Designing a minibinder against an anti-sigma factor antagonist

The target is an anti-sigma factor antagonist from Pseudonocardiaceae, and the sequence used may be one domain of it.

Target sequence: MRPGRVGTRGGVKPVEVVWADGYTVHVAVAGELNLATGDVVLRKLSSLVDRGYVHLVIDASKVSFCDSSGLGALLRARARASAVAGDLTIRSASPQLRRVLEIAGIQKLLLS

Starting minibinder sequence: SREEALRLKREAQRLLREIGEDPDEAERRMEEVVRRIEEIVAEDPGDEELREIRAQIRFRRNIFFHILEDLRQ

Modelled complex:
């Protein structure tokens, strides 16, 4: 077997930049949002904030699973954007993610 | 009581929103919230609604803890 290029075994990249304009970046997040993938998402979003994109707009319509670690990663990314007078909003949330946001009581904090 | 449990759930939500203002005080208050919900459930361990409220408080505390770790680095 020839192992070419792979991020995680059996996994997919959980975050992708869709487009950017000015200080705003639109990012798609897909798949499971848990401890491991949440860390990846947080690092990517943090790097975008470091590059000057202070308004993070998340398309999370394809998030299939989210636990407290995954949601924590999104909130930590939001905190980093807020520290530079920006924000993080979720433009679209899968039913699974929406339920998790409601259980946590923070849907109004994140959903636009 | 259920009313107290619901107030604790709302407090946990408030602490998530306000963690950045005074993280050490927010942590102290969150620990108190968790301590009190555990006491409430222990007094009526068969009450499924109380256990569900505790689960929601624990979920919020887990999120809070992840944020707190980042704030302290």
């Amino acid at each position: 077997m020839r192992p070419g290029r792979v991020g995680t075994r059996g996994g997919v990249k959980p975050v992708e930049v869709v487009w950017a304009d000015g200080y705003t970046v639109h990012v798609a997040v897909a798949g499971e949002l848990n401890l491991a993938t949440g860390d990846v998402v947080l690092r990517k979003l943090s790097s975008l904030v470091d590059r000057g994109y202070v308004h993070l707009v998340i398309d999370a319509s394809k998030v299939s699973f989210c636990d407290s670690s995954g949601l924590g990663a999104l909130l930590r990314a939001r905190a980093r954007a807020s520290a530079v007078a920006g924000d993080l909003t979720i433009r679209s949330a899968s039913p699974q993610l929406r339920r998790v946001l409601e259980i946590a009581g923070i849907q109004k904090l994140l959903l636009s | 009581s259920r009313e107290e449990a619901l107030r604790l759930k709302r407090e946990a939500q408030r602490l998530l929103r306000e963690i950045g203002e005074d993280p050490d005080e927010a942590e102290r208050r969150m620990e108190e919230v968790v301590r009190r919900i555990e006491e409430i459930v222990a007094e009526d361990p068969g009450d499924e609604e109380l256990r569900e409220i505790r689960a929601q408080i624990r979920f919020r505390r887990n999120i809070f803890f992840h944020i707190l770790e980042d704030l302290r680095q």

All the structures and binding effects described here were computed, not measured in a laboratory.

The first step made two substitutions in the starting design, G20E and I63V. G20, on the binder's helix 1, had no steady contact with the target. I63, on helix 3, packed against the target's S68 and L71. Together the substitutions were predicted to be harmless, with no real gain or loss, so the parent sequence stayed as it was. In the model, E20 reached the target's A79, while V63 kept both of I63's contacts. Valine is only slightly smaller than isoleucine and just as greasy, which probably explains why the contacts survived.

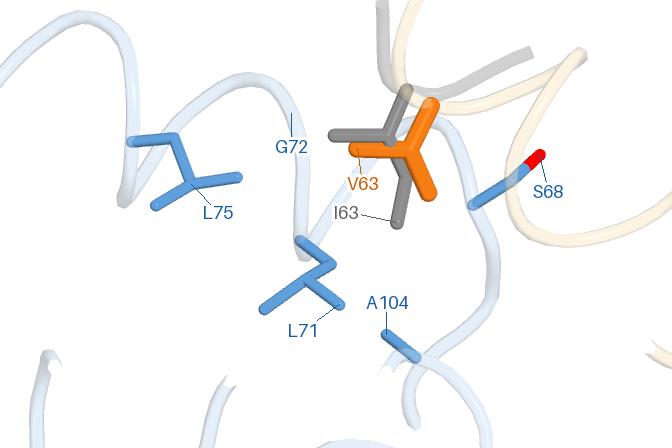
Close-up of I63V, with the old side chain in gray, the new one in orange and the target's S68, L71, G72, L75 and A104 in blue. Here and below, any dashes link polar atoms that lie close in one sampled model; the discussion ignores those that don't recur across predictions.

The second step returned to the starting design and tried I63Y with I67M. Both positions lie on helix 3: I63 sat on the target's S68 and L71, and I67 on its L75 and R76. The pair was predicted to be harmful. The variant could not be placed with confidence, so its new contacts cannot be read. One possible reason is size, since tyrosine is much bulkier than isoleucine and also brings a polar hydroxyl, but the two substitutions were not separated.

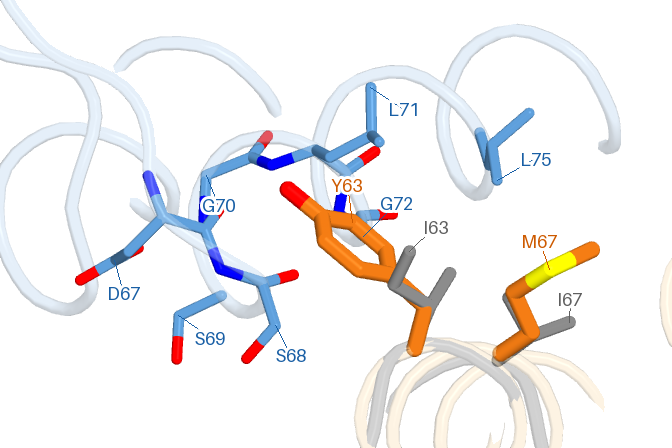
Close-up of I63Y and I67M, laid onto the earlier design's pose, near the target's D67, S68, S69, G70, L71, G72 and L75.

The third step combined Q56D, R60W and I67E, all on helix 3. Q56 only grazed the target's I103. R60 hydrogen-bonded to the backbone of I103 and A104 and packed against A104, and I67 rested on L75 and R76. This trio, too, was predicted to be harmful, and the parent sequence was unchanged. Again there was no dependable placement to examine. I67E put a negative charge where a greasy side chain had met L75, a plausible cost, though the blame cannot be divided among the three.

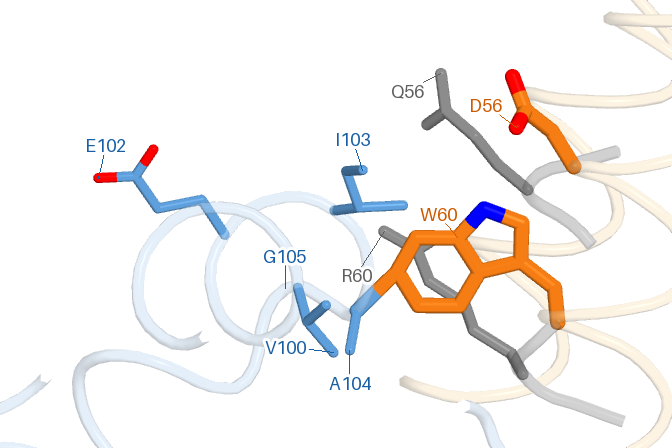
Close-up of R60W and Q56D near the target's V100, E102, I103, A104 and G105.

The fourth step brought back I63V, this time with N62D. N62, on helix 3, lightly touched the target's S68, and I63 still packed on S68 and L71. The prediction for this pair was helpful, by a plain margin, and both substitutions were carried forward into a new parent sequence. D62 touched S68 no more than N62 had, and V63 kept its two neighbors. The visible change was at H66, which added a hydrogen bond to S68. Since I63V had been neutral beside G20E, N62D may matter here, but it was never tested alone.

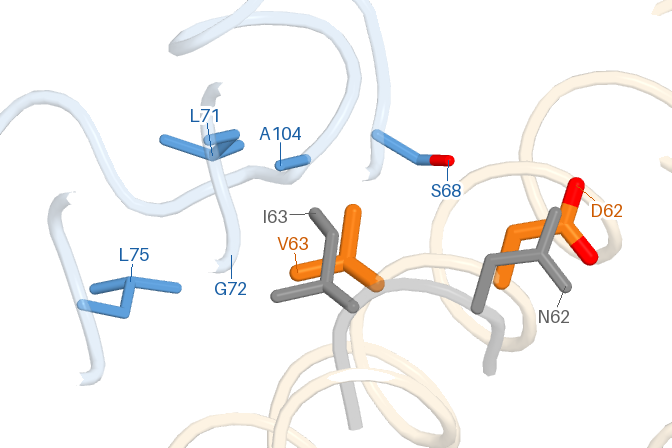
Close-up of I63V and N62D near the target's S68, L71, G72, L75 and A104.

The fifth step applied L16Y, V63E and D70Q to the new parent. L16, on helix 1, brushed the target's A104 and I106. V63 packed on S68 and L71. D70, near the end of helix 3, packed on R76 and formed salt bridges with R76 and R80. The combination was predicted to be strongly harmful. No confident placement was available, but the chemistry offers an inference: V63E put a charge beside L71, while D70Q removed the charge that had paired with two arginines. Which loss mattered more is unknown.

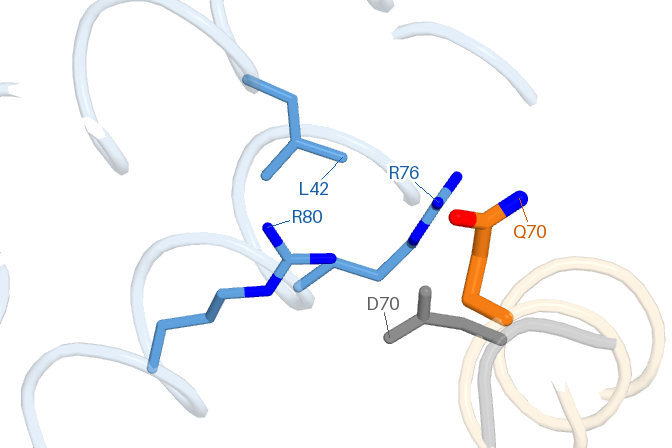
Close-up of D70Q, laid onto the earlier design's pose, near the target's L42, R76 and R80.

The sixth step paired V33F with V63I. V33, on helix 2, had no steady contact with the target, and V63 packed on S68 and L71. The second substitution restored the residue of the starting design. Even so, the pair was predicted to be strongly harmful, and V63 was kept. The variant's contacts could not be read reliably. Because isoleucine had served at position 63 before, the bulkier phenylalanine at position 33 is a reasonable suspect, perhaps by disturbing the binder itself, but this remains a guess.

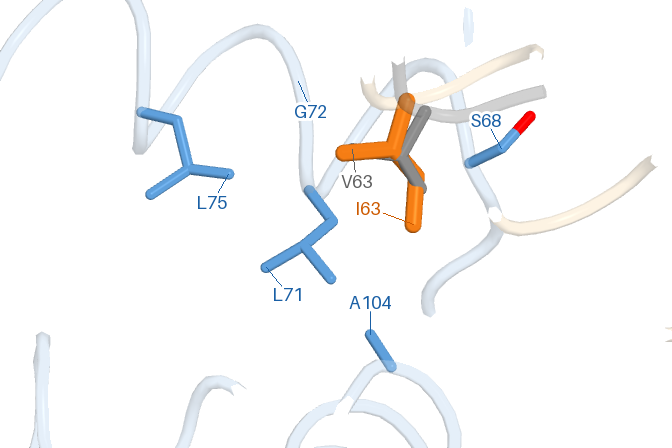
Close-up of V63I near the target's S68, L71, G72, L75 and A104.

The seventh step introduced R17Q, R60H and D70E. R17, on helix 1, had no steady contact with the target. R60 hydrogen-bonded to the backbone of I103 and A104 and packed on A104, and D70 held its salt bridges with R76 and R80. A strongly harmful effect was predicted, so none of the three was kept. With no confident placement, the contacts do not explain the result. Glutamate keeps aspartate's negative charge, so loss of charge at position 70 cannot be the reason.

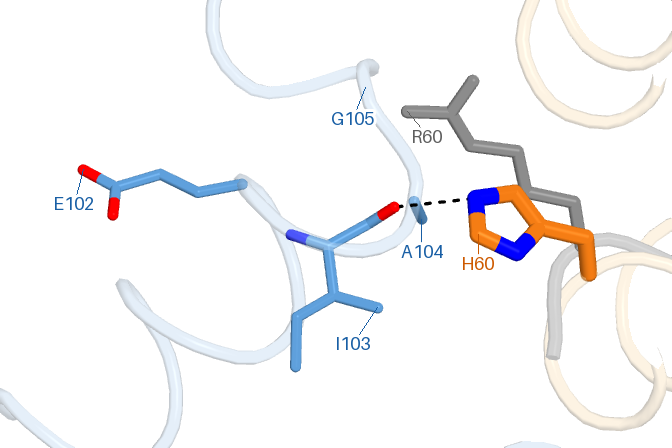
Close-up of R60H near the target's E102, I103, A104 and G105.

The eighth step changed three helix 3 residues: F59L, D62E and H66F. F59 packed broadly against the target's D67, S68, V100, I103 and A104. D62 lightly touched S68, and H66 both packed on and hydrogen-bonded to S68 and S69. Taken together, these were predicted to be strongly harmful. The new contacts could not be established. F59L gave up an aromatic ring and H66F gave up a polar group facing two serines; either may have contributed.

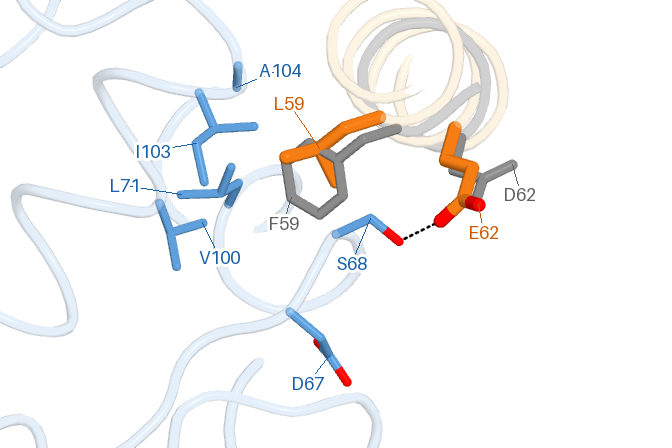
Close-up of F59L and D62E near the target's D67, S68, L71, V100, I103 and A104.

The ninth step tried Q13E, F59K and V63T. Q13, on helix 1, packed on the target's G105 and hydrogen-bonded to its backbone. F59 covered D67, S68, V100, I103 and A104, and V63 packed on S68 and L71. This set was also predicted to be strongly harmful, leaving the parent sequence in place. The model gave no trustworthy view of the variant. All three new side chains were more polar or more charged than the ones they replaced, which probably suited the greasy parts of this surface poorly.

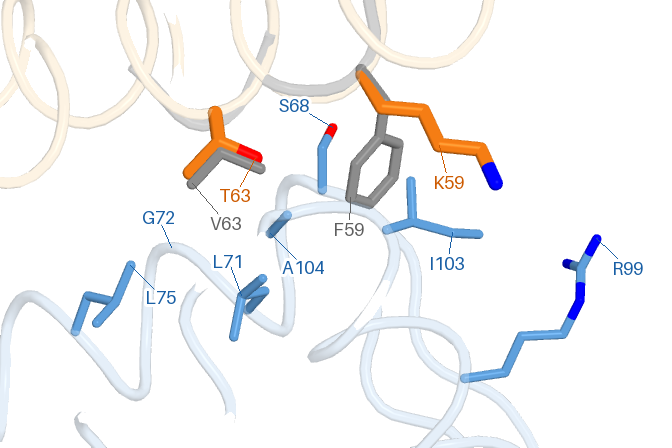
Close-up of F59K and V63T, laid onto the earlier design's pose, near the target's S68, L71, G72, L75, R99, I103 and A104.

The tenth step combined Q13W with V63N. Q13 still packed on G105 and hydrogen-bonded to its backbone, and V63 still lay against S68 and L71. The two together were predicted to be strongly harmful. No new contacts could be assigned with confidence. Tryptophan is far larger than glutamine, and asparagine is polar where valine is greasy, so each could plausibly have cost something; the step does not say which did.

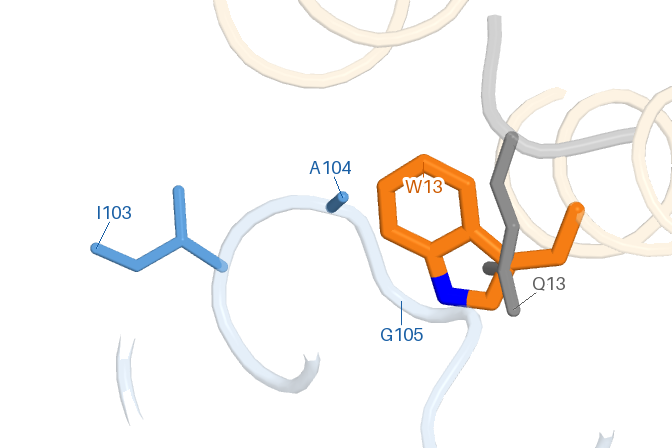
Close-up of Q13W near the target's I103, A104 and G105.

The eleventh step made G20E, R60I and F64L. G20 had no steady contact with the target, and neither did F64 on helix 3. R60 hydrogen-bonded to the backbone of I103 and A104 and packed on A104. The trio was predicted to be strongly helpful, and all three substitutions were carried forward. I60 lost the hydrogen bonds but still packed on A104, E20 just touched A79, and L64 stayed clear of the target. Nearby, Q13 moved its hydrogen bond from the backbone of G105 to that of I103 and also packed on A104. L16 gained packing on L75, while F59 gave up I103 and A104. A greasy isoleucine may suit A104 better than a charged arginine, but the three were not tested apart.

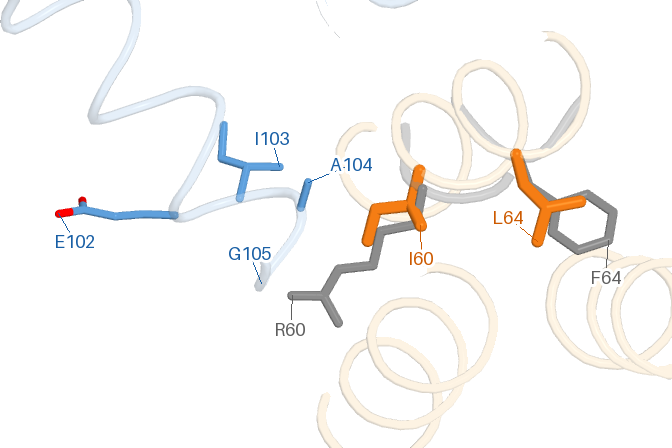
Close-up of R60I and F64L near the target's E102, I103, A104 and G105.

The twelfth step placed L16P and Q56K in this new parent. L16 now packed on the target's L75 and I106, and Q56 packed on I103. The pair was predicted to be harmful. P16 kept I106 but lost L75, whereas K56 held on to I103. E20 gained packing on A79 and F59 on I103, yet these did not make up the difference. Proline fits poorly in the middle of a helix, a likely part of the cost.

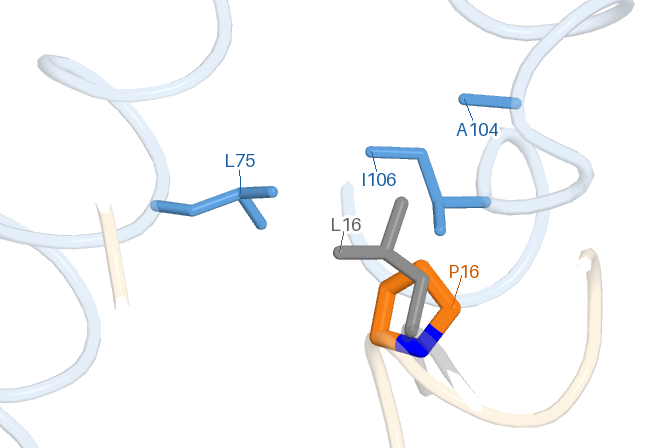
Close-up of L16P near the target's L75, A104 and I106.

The thirteenth step joined Q13N, H66F and D70A. Q13 hydrogen-bonded to the backbone of I103 and packed on A104 and G105. H66 packed on and hydrogen-bonded to S68 and S69, and D70 had its salt bridges with R76 and R80. The prediction was strongly harmful. N13 bonded to the backbone of both I103 and A104 but packed only on G105. F66 lay on S69, G72 and R76 with no hydrogen bond to either serine, and A70 merely packed on R76. The lost polar and charged contacts are the likeliest explanation.

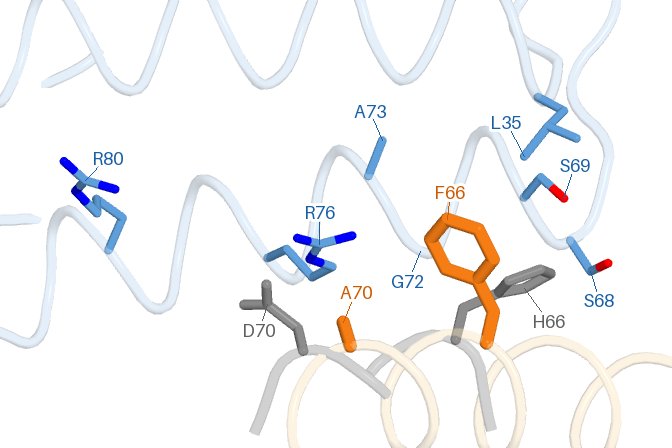
Close-up of H66F and D70A near the target's L35, S68, S69, G72, A73, R76 and R80.

The fourteenth step tested K9R, L16P and D62E. K9, on helix 1, skimmed I103. L16 packed on L75 and I106, and D62 lightly touched S68. As a group they were predicted to be strongly harmful. R9 lost its contact, and P16 made only faint ones with L75, A104 and I106. E62, by contrast, gained a hydrogen bond to S68, and E20 packed on A79. The weakened greasy contact at position 16 may account for part of the loss, but not clearly for its size.

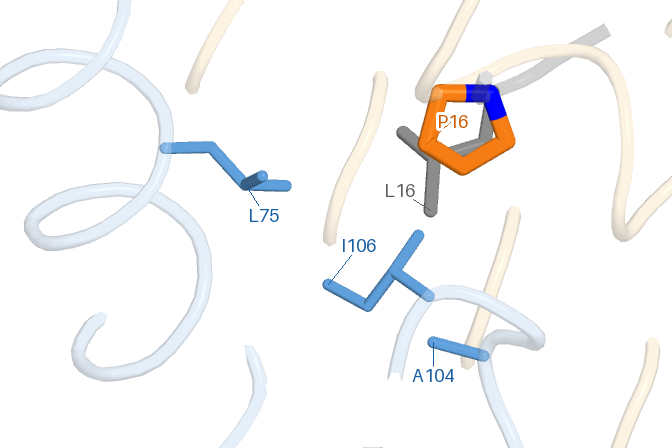
Close-up of L16P near the target's L75, A104 and I106.

The fifteenth step paired L16I with D70N. L16 packed on L75 and I106, and D70 bridged to R76 and R80 while packing on R76. The result was predicted to be harmful, and the parent sequence stood. I16 touched the same two residues only lightly. N70 still packed on R76 and hydrogen-bonded to it, but the salt bridges were gone; I60 gained packing on I103. Asparagine is close to aspartate in size but carries no charge, so weaker attraction to the arginines is a fair inference.

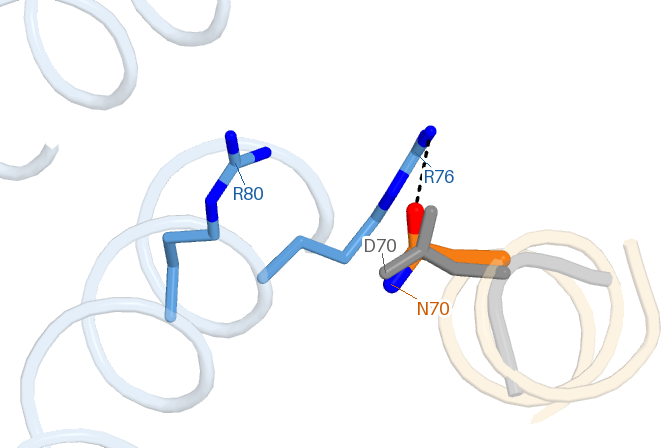
Close-up of D70N near the target's R76 and R80.

The sixteenth step tried F59N with D70A. F59 packed on the target's D67, S68, L71 and V100, and D70 held R76 and R80. This pair was predicted to be strongly harmful. The variant's placement was too uncertain to read. F59N swapped a large aromatic side chain for a small polar one, and D70A removed a charge; both losses are plausible causes, and they cannot be told apart here.

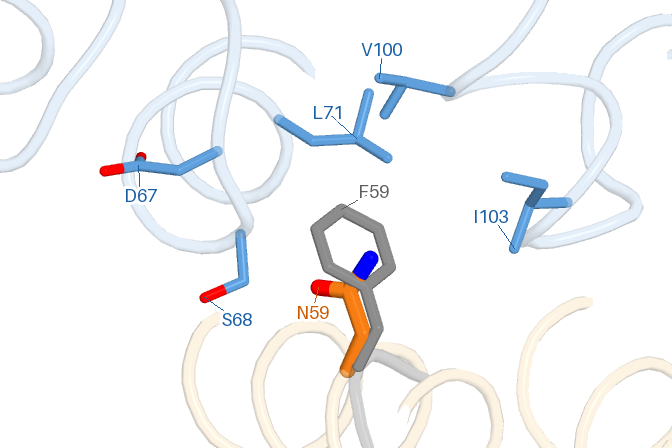
Close-up of F59N near the target's D67, S68, L71, V100 and I103.

The seventeenth step made K9Q and L16F on helix 1. K9 just reached I103, and L16 packed on L75 and I106. The two were predicted to be harmful. Q9 touched I103 as lightly as K9 had, and F16 actually added A104 to its two neighbors. E52 also gained a salt bridge with the target's R99, but R17 lost a hydrogen bond to the backbone of G105. The contacts give a mixed picture and do not clearly explain the result.

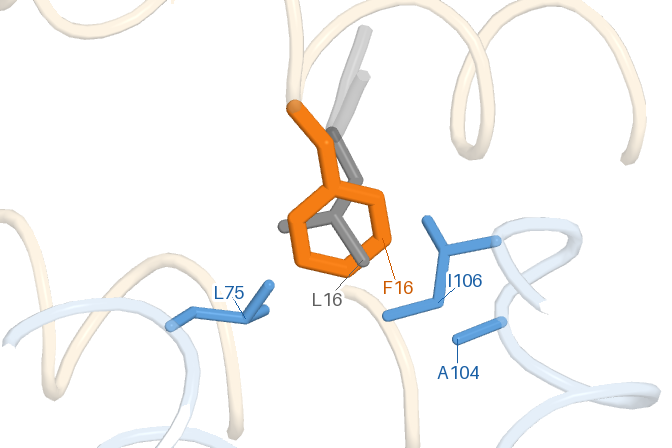
Close-up of L16F near the target's L75, A104 and I106.

The eighteenth step combined L16F, Q56L and F59H. L16 packed on L75 and I106, Q56 on I103, and F59 on D67, S68, L71 and V100. The trio was predicted to be strongly harmful, and no part of it was kept. Its contacts could not be determined with confidence. Histidine is aromatic but smaller and more polar than phenylalanine, so F59H may have weakened the packing around L71 and V100, though it was not tested alone.

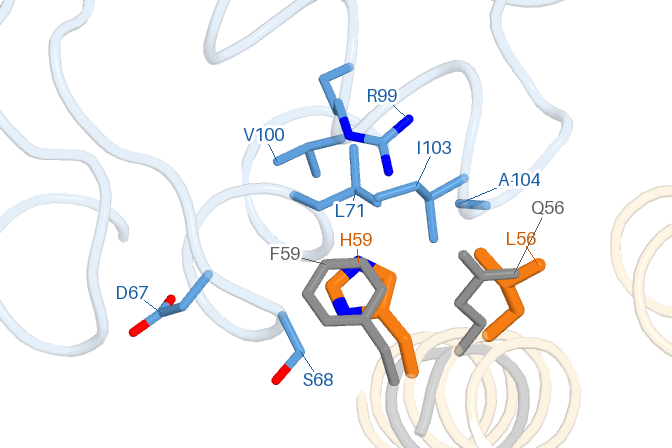
Close-up of F59H and Q56L near the target's D67, S68, L71, R99, V100, I103 and A104.

The nineteenth step brought Q13Y and D70I. Q13 hydrogen-bonded to the backbone of I103 and packed on A104 and G105, and D70 formed its salt bridges with R76 and R80. A strongly harmful effect was predicted. Y13 kept the hydrogen bond and added packing on I103, while I70 packed on L75 and R76. F59 gained A104, D62 packed on S68, and V63 traded S68 for I106. However, L16 lost L75 and R17 lost its hydrogen bond to the backbone of G105. Losing the negative charge beside two arginines probably outweighed the added packing.

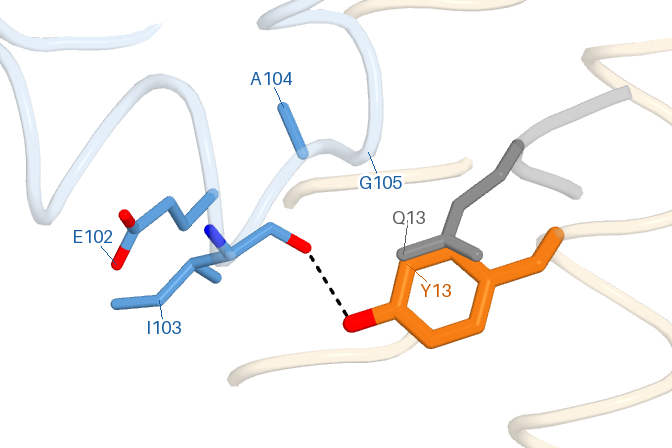
Close-up of Q13Y near the target's E102, I103, A104 and G105.

The overall best was therefore the parent sequence set at the eleventh step, which carries G20E, R60I, N62D, I63V and F64L and is predicted to be far better than the starting design.

Final minibinder sequence: SREEALRLKREAQRLLREIEEDPDEAERRMEEVVRRIEEIVAEDPGDEELREIRAQIRFIRDVLFHILEDLRQ

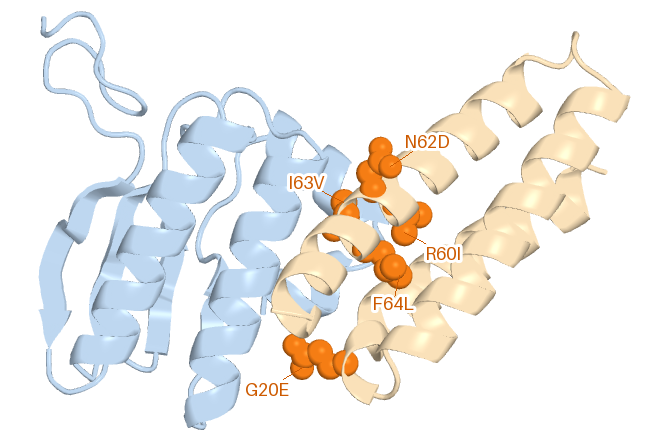
The whole final complex, with the target in pale blue, the binder in pale orange and the side chains that differ from the start as orange spheres.

What this target wants from a binder, as far as the predictions favor anything, is a greasy patch framed by polar and charged contacts. On helix 3, F59 covers D67, S68, L71 and V100, and leucine, lysine, asparagine and histidine all appeared in strongly harmful combinations. Position 63 favors a modest greasy side chain: valine and isoleucine both served against S68 and L71, while sets with tyrosine, glutamate, threonine or asparagine fared worse. I67 belongs against L75, and I60 against A104. On helix 1, L16 suits L75 and I106; tyrosine, proline, isoleucine and phenylalanine all came in losing sets.

The polar positions look just as particular. H66 faces S68 and S69, where hydrogen bonding seems useful. D70 faces R76 and R80, where a negative charge is favored, although the set containing glutamate also failed. Q13 reaches the backbone of I103, and neither a larger, a smaller nor a charged replacement came through in its set. The predictions favor avoiding charge in the greasy patch, avoiding loss of charge at D70, and not assuming that more contacts mean tighter binding. Most of these substitutions were tested in company, so each lesson about a single position remains provisional.